# Tuning a minibinder against toxin Doc

A lone tryptophan sat in the binding site of toxin Doc from Micrococcales, on a helix that also offered an isoleucine, several alanines and a leucine. Another helix and nearby loops added a mix of charged and nonpolar side chains.

The target sequence: MTFEHLSTSDLLFLFARVEGFRPLVRDLGALESAVERPKTTFGGHSLYPTLSLAAAALMEAINQNHPLVDGNKRLSWIGVAAMYALAGHRNPVVPSDDIVSLTLSVVQHELTLEEIAGELDRLLRKPDGNG

The starting 94-residue minibinder: DDRELLKKYIRILKEFFEEFREFAKDYDGELPEKLEELRERFEEHFENKDEDGSDDEVQEIFLEFLVDAFALFRRFNPDFLEWFRDIIDYLLDN

Co-folded model of the target and the binder:
Amino acid sequence: MTFEHLSTSDLLFLFARVEGFRPLVRDLGALESAVERPKTTFGGHSLYPTLSLAAAALMEAINQNHPLVDGNKRLSWIGVAAMYALAGHRNPVVPSDDIVSLTLSVVQHELTLEEIAGELDRLLRKPDGNG
Amino acid sequence: DDRELLKKYIRILKEFFEEFREFAKDYDGELPEKLEELRERFEEHFENKDEDGSDDEVQEIFLEFLVDAFALFRRFNPDFLEWFRDIIDYLLDN
């Protein structure tokens, strides 16, 4: 089972075009660190070996590192949705309330990484018929 | 205004697919078929949406479009990604 990681430029491109304005980056190093977190290895093995764990790591890192002046929750969701789309999952239109609820729980440290990963699979794992 | 935002995104989507057809008219890979499937799916979304006009859902539909289109370009012809970025920027500015 393979999946692709996003670059910083991928995230910023998607954010700007979804939102219609370029984001104000508060801390570029914090952004780069968050983008790299899902790729972390230990002893030659990925710490986040599945799509859902890697996406959860990205979402958590963006919201913890707070790299933008504003829009970090939105950035993290765009990144996660893009990771699932690149893996061939058809992105549903997820209700805004579900997105807000999940991202607030992540920011407030109410969920483990595994719980975040489970919620992402529930919302986004849609086997691609036309992908 | 919710209705104005919806009109804007519908126009962008329509023009995007028109521009892609011209850009890729001599291309015979899989990407045009995949994008046509995406276009059909988004027509269904907008048919279901025209009567309500909720801002939150309109933005999520556009997010889904951009993310799914981006992913199709990355998966089936990454060489066209620069064109995709340029055309989306052009359409958003106009």

Every structure and outcome here came from computation, not from measurement in an assay.

At the start, the binder's third helix laid Leu63, Val67, Phe70 and Ala71 against the target, while its fourth helix met target Asp10, Phe13 and Arg17. Each trial applied one or more script-chosen replacements to the template, meaning the best design so far.

## Trial 1: L72P

Binder Leu72, in the third helix, had no lasting contact with the target. With L72P in place, predicted binding fell. The binder docked differently, with Pro72 against target Ser9, Asp10 and Phe13. Proline lacks the backbone hydrogen that helices use for bonding, so it may have distorted the main binding helix.

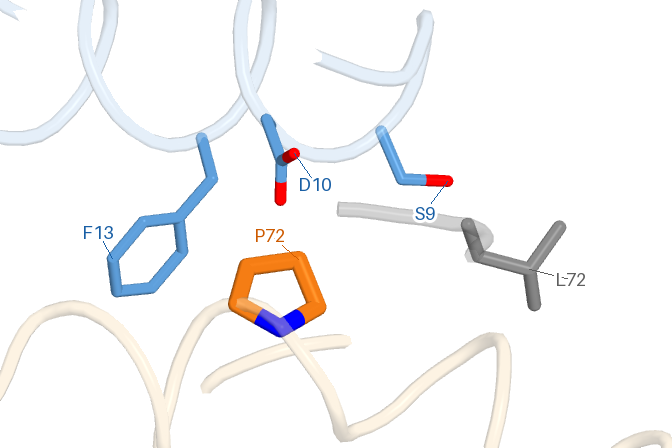
L72P beside target Ser9, Asp10 and Phe13 (blue), with the old side chain gray, the new one orange and the old binder overlaid on the new pose. Each close-up shows one of several predicted models, with close polar atoms joined by dashes; the text follows the consensus of the predictions, so the two can differ.

## Trial 2: K34R and L66Q

Binder Lys34, in the second helix, made no regular target contact, whereas Leu66 in the third rested on target Arg17. As for K34R with L66Q, the binder ended up binding far worse in the prediction. No reliable docking emerged. Putting polar glutamine at a packing position seemed the likelier cause, but neither replacement was tried alone.

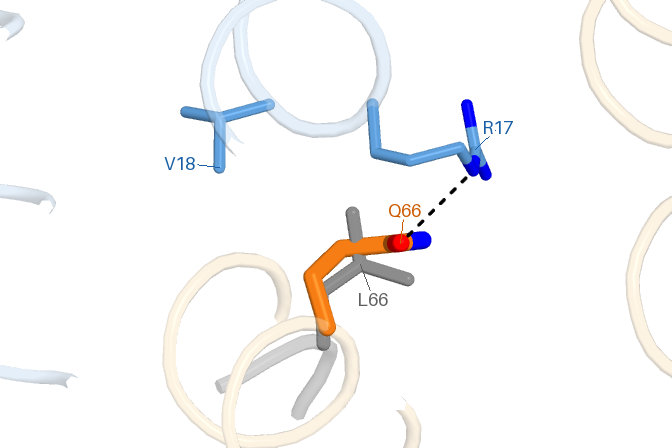
L66Q with target Arg17 and Val18.

## Trial 3: A71N

Binder Ala71 nestled against target Ala85 and Leu86. The A71N variant was set against the template, and its modelled binding was found to be far inferior. The complex became uncertain, probably because asparagine was too large and polar for this close, nonpolar fit.

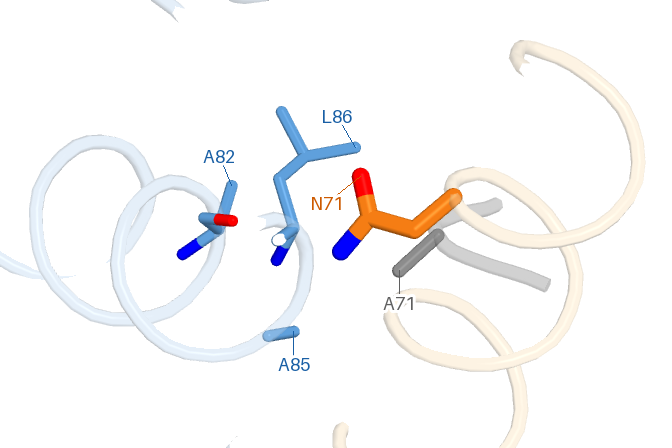
A71N overlaid on the earlier pose, with target Ala82, Ala85 and Leu86.

## Trial 4: F70I

Binder Phe70 lay across target Asp10, Leu14 and Leu86. Following F70I, the binder was expected to hold the target far less tightly. It could not be placed reliably. Isoleucine is also hydrophobic, but its shorter, branched shape presumably could not span the surface that the ring had covered.

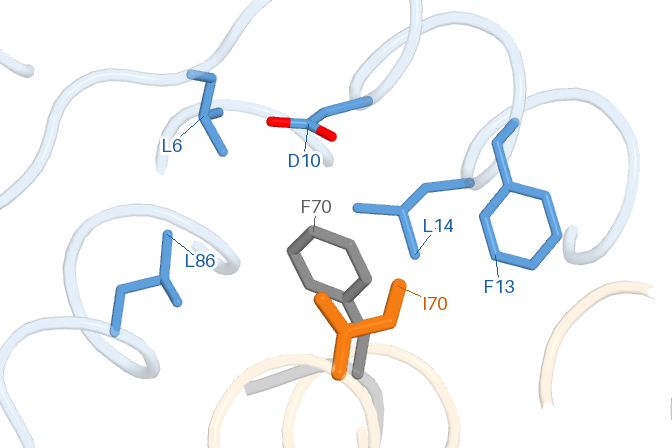
F70I overlaid on the earlier pose, with target Asp10, Leu14 and Leu86.

## Trial 5: L72K

Lysine replaced binder Leu72, which had no consistent target partner. With L72K in place, predicted binding fell sharply, and no convincing complex formed. Target contacts did not explain this, though the results for both proline and lysine suggested that leucine supported the binder's own fold.

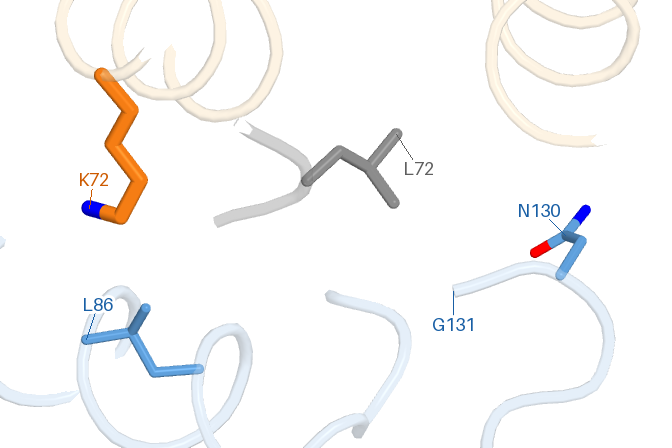
L72K overlaid on the earlier pose, with target Leu86, Asn130 and Gly131.

## Trial 6: E37T

Binder Glu37, in the second helix, had no stable hold on the target. As for E37T, the binder ended up with about the same predicted binding as before. Threonine found no partner either, which probably explained the tolerance. The starting design remained the template.

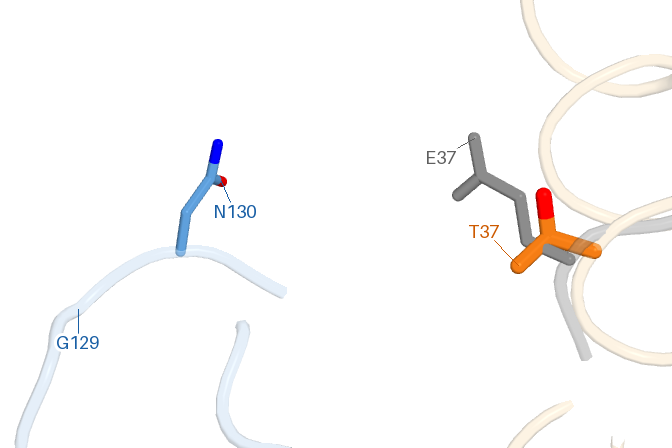
E37T with target Gly129 and Asn130.

## Trial 7: Y9F, E37I and F84K

In the binder, first-helix Tyr9 grazed target Val18, Glu37 had no target partner, and fourth-helix Phe84 leaned on target Phe13. Set against the template, the Y9F, E37I and F84K variant proved far inferior in computed binding. Its placement was unresolved. Trading an aromatic contact for a charged lysine was a plausible cause, although the three effects could not be separated.

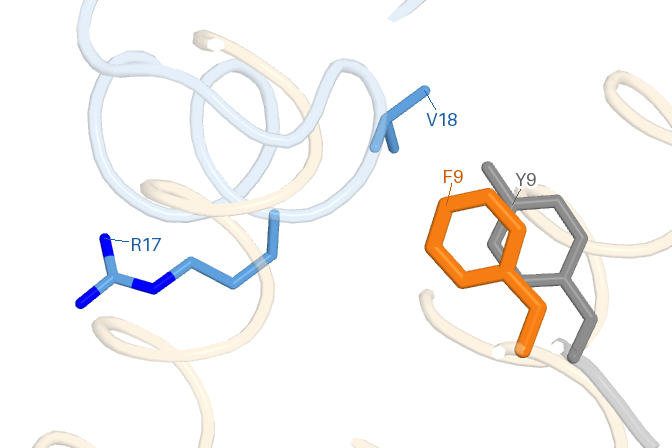
Y9F overlaid on the earlier pose, with target Arg17 and Val18.

## Trial 8: E64Q

Binder Glu64, in the third helix, touched Val93 in a target loop. Following E64Q, the binder was predicted to bind more tightly, and it became the template. Gln64 settled against target Asn91. A neutral amide can both donate and accept hydrogen bonds, and may have suited this loop better than a negative charge.

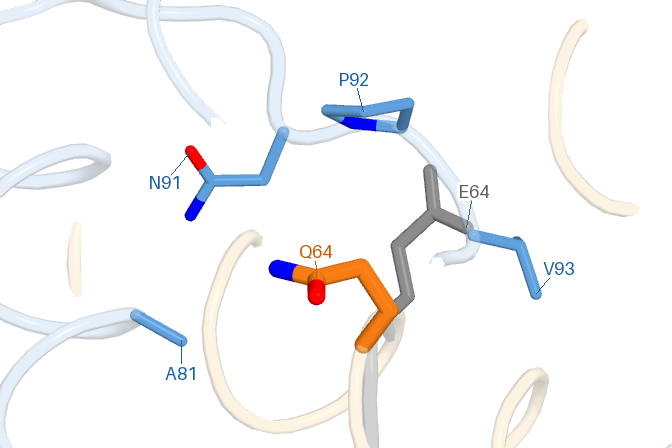
E64Q with target Asn91, Pro92 and Val93.

## Trial 9: E57D

Binder Glu57, early in the third helix, made no persistent target contact. With E57D in place, predicted binding rose, and the replacement was kept. The shorter Asp57 brushed target Pro95 and Ser96. Binder Glu60 gained a hydrogen bond to target Ser96, and binder Arg41 no longer sat close to the like charge of target Arg90, so the benefit may have been indirect.

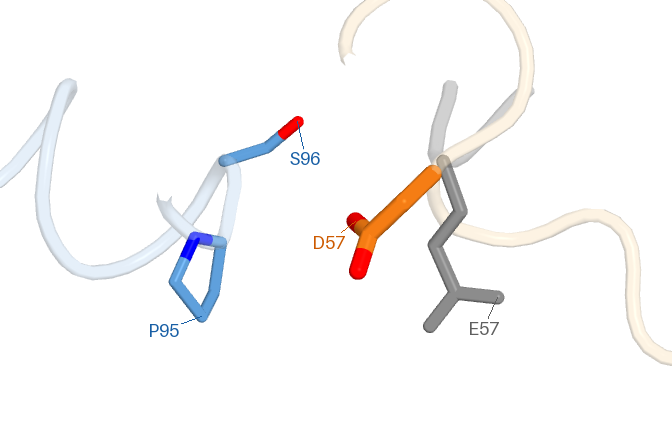
E57D with target Pro95 and Ser96.

## Trial 10: F70Y and D89T

Binder Phe70 covered target Asp10, Leu14 and Leu86, while Asp89 in the binder's fourth helix formed a salt bridge with target Arg17. As for F70Y with D89T, the binder ended up binding better in the model, and both were carried forward.

Tyr70 retained the ring's contacts, reached target Leu6 and hydrogen-bonded to Asp10. Thr89 only skimmed target Phe13 and Arg17, but binder Asp93 took over the salt bridge and Ile88 met target Phe13. Binder Arg41 also returned near target Arg90. The tyrosine hydroxyl offered an appealing explanation, though neither replacement was isolated.

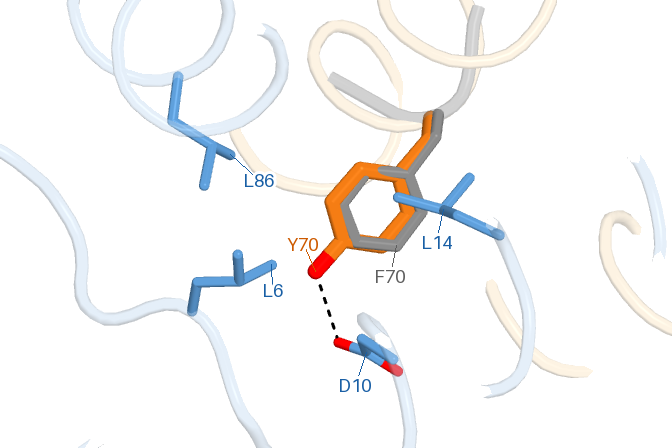
F70Y with target Leu6, Asp10, Leu14 and Leu86.

## Trial 11: Q59T

Binder Gln59, in the third helix, lightly touched target Val18 and Arg74. The Q59T variant was compared with the template, and its predicted binding was far inferior. Thr59 pressed on Val18 and binder Thr89 hydrogen-bonded to target Arg17, but binder Glu60, Leu66 and Asp93 lost their respective links to target Ser96, Val18 and Arg17. Threonine branches next to the backbone and may have unsettled the helix's seating.

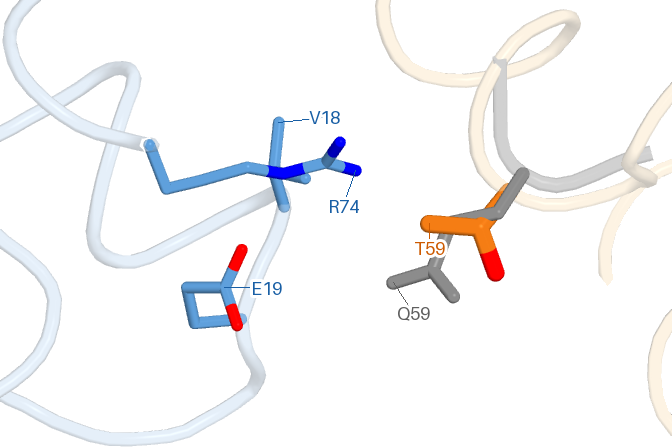
Q59T with target Val18, Glu19 and Arg74.

## Trial 12: Y70V

Binder Tyr70 contacted target Leu6, Leu14 and Leu86 and hydrogen-bonded to Asp10. Following Y70V, the binder was expected to bind far less tightly. No dependable arrangement appeared. As with isoleucine, a small branched side chain apparently could not stand in for an aromatic ring.

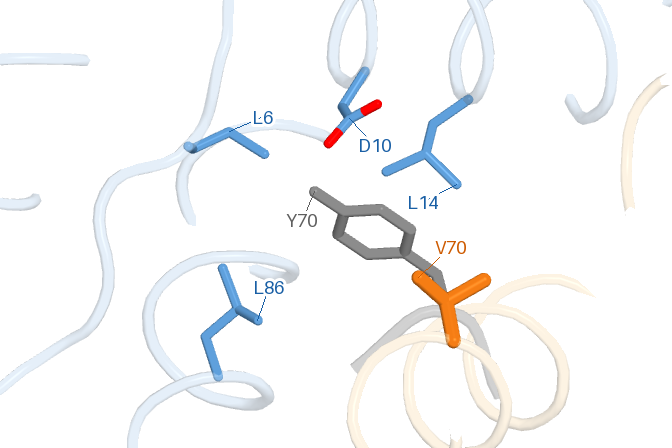
Y70V overlaid on the earlier pose, with target Leu6, Asp10, Leu14 and Leu86.

## Trial 13: R41Y

Binder Arg41, in the second helix, sat near another positive charge, target Arg90. With R41Y in place, computed binding fell. Tyr41 made only glancing contact with the target loop from Arg90 to Val93, and binder Gln64 moved from target Asn91 to Val93. Arginine's flexible reach may have outweighed the apparent repulsion.

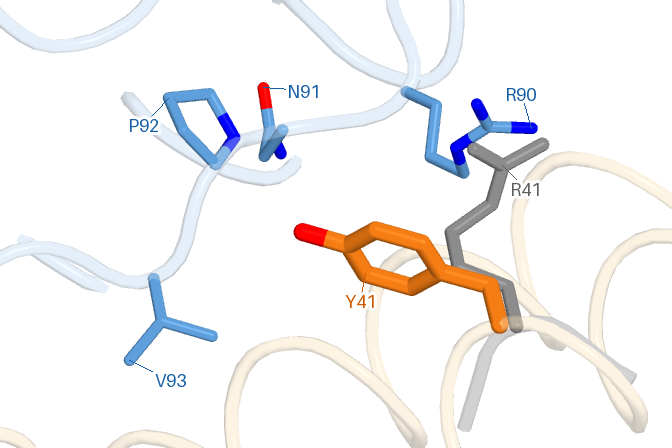
R41Y with target Arg90, Asn91, Pro92 and Val93.

## Trial 14: L63V and R85K

Binder Leu63 rested on target Val18 and Ile78. In the binder's fourth helix, Arg85 formed a salt bridge with target Asp10 and lay against Phe13. As for L63V with R85K, the binder ended up with roughly unchanged predicted binding, so the template stayed.

Lys85 preserved both interactions, probably because it kept a long chain and a positive charge. Val63 held Val18 but lost Ile78, and binder Leu66 and Ile88 slipped off target Val18 and Phe13, at no evident net cost.

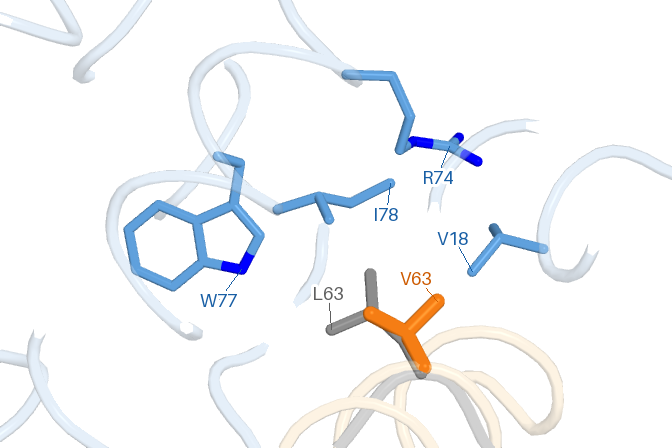
L63V with target Val18, Arg74, Trp77 and Ile78.

## Trial 15: D56A, D68Q and R85K

In the binder's third helix, Asp56 had no regular target partner and Asp68 grazed target Ala85 and Asn91. Binder Arg85 still engaged target Asp10 and Phe13. Set against the template, the D56A, D68Q and R85K variant showed superior predicted binding and took its place.

Ala56 stayed disengaged, and Lys85 kept arginine's contacts. Gln68 lay against target Arg90 and hydrogen-bonded to the backbone of His89 and Arg90. Binder Arg41 gained bonds to the backbone of target Arg90 and Asn91, while binder Glu60 switched its hydrogen bond from target Ser96 to the tryptophan, Trp77. Glutamine's longer, neutral side chain plausibly helped secure the loop, but the gain belonged to the combination.

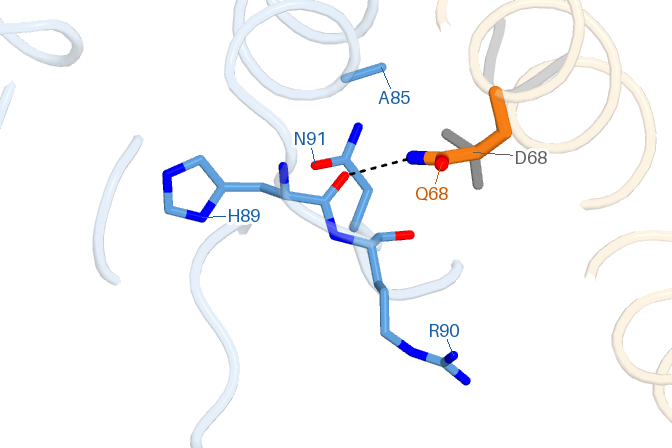
D68Q with target Ala85, His89, Arg90 and Asn91.

## Trial 16: L35G and V67A

Binder Leu35, in the second helix, lacked a lasting target contact, while Val67 sat on target Ala81, Ala82 and Ala85. Following L35G and V67A, the binder was predicted to bind far less tightly. Its position on the target became uncertain. Glycine could have loosened the fold, alanine could have left an interface gap, or both.

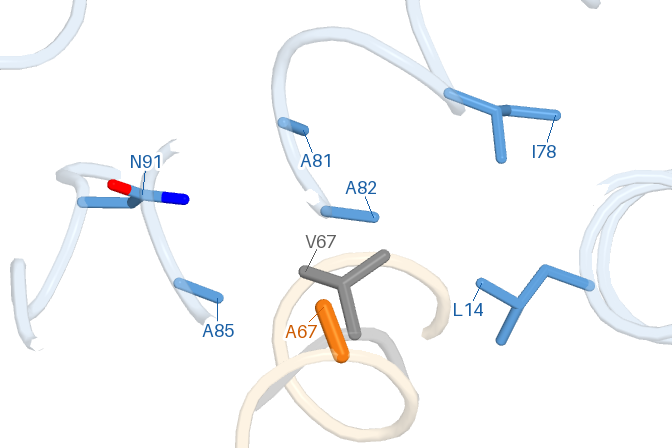
V67A overlaid on the earlier pose, with target Ala81, Ala82 and Ala85.

## Trial 17: Y9N, Q59T and V67A

Binder Tyr9 brushed target Val18, Gln59 skimmed target Val18, Glu19 and Arg74, and Val67 covered the target's alanine patch. With Y9N, Q59T and V67A in place, modelled binding fell steeply.

The binder shifted. Asn9 lost touch, Thr59 just reached target Arg74, and Ala67 only grazed target Ala82 and Ala85. Binder Gln68 and Arg74 lost their bonds to the backbone of target Arg90 and His5, respectively. Q59T had already hurt alone, so the loss could not be pinned on V67A.

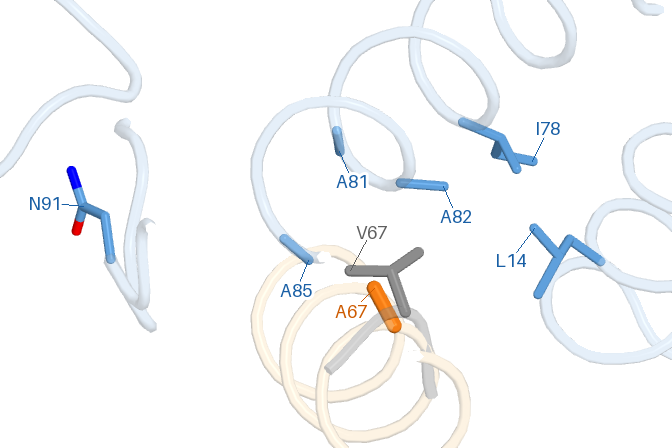
V67A with target Ala81, Ala82 and Ala85.

## The final design

The best design came from trial 15 and carried D56A, E57D, E64Q, D68Q, F70Y, R85K and D89T. Its interface was modelled with confidence, and its predicted binding was far better than the starting design's.

The final sequence: DDRELLKKYIRILKEFFEEFREFAKDYDGELPEKLEELRERFEEHFENKDEDGSDADVQEIFLQFLVQAYALFRRFNPDFLEWFKDIITYLLDN

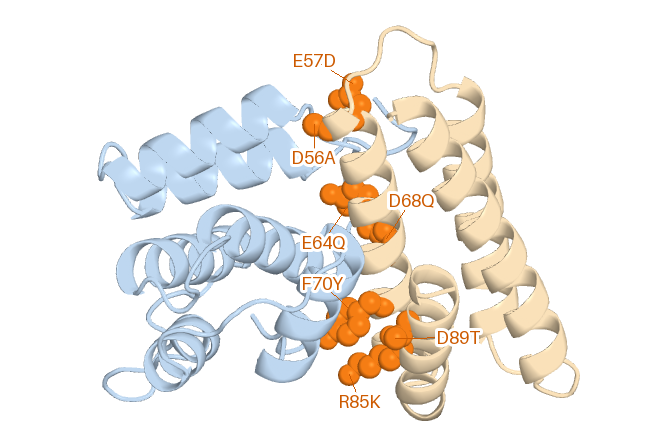
The final complex, with the target pale blue, the binder pale orange and side chains that differ from the start as orange spheres.

## What Doc wanted from a binder

The predictions favored a third helix with a closely fitted nonpolar face. That meant an aromatic ring at binder position 70, where tyrosine could also bond to target Asp10, and a small alanine at 71. Leu66 and Val67 looked worth keeping, although they were only changed alongside other residues.

Around that core, the predictions favored neutral glutamines at binder positions 64 and 68 facing the target loop from His89 to Val93, with the clearer evidence for 64. They also preferred aspartate at 57 and arginine at 41. Charged partners completed the modelled interface: binder Glu60 met target Arg74 and Trp77, binder Arg74 and Lys85 met target Asp10, and binder Asp93 met target Arg17.

The changes to avoid in the binder were isoleucine or valine at 70, asparagine at 71, threonine at 59, tyrosine at 41, and proline or lysine at 72. Positions 59 and 72 showed that a residue with little target contact was not necessarily free to change.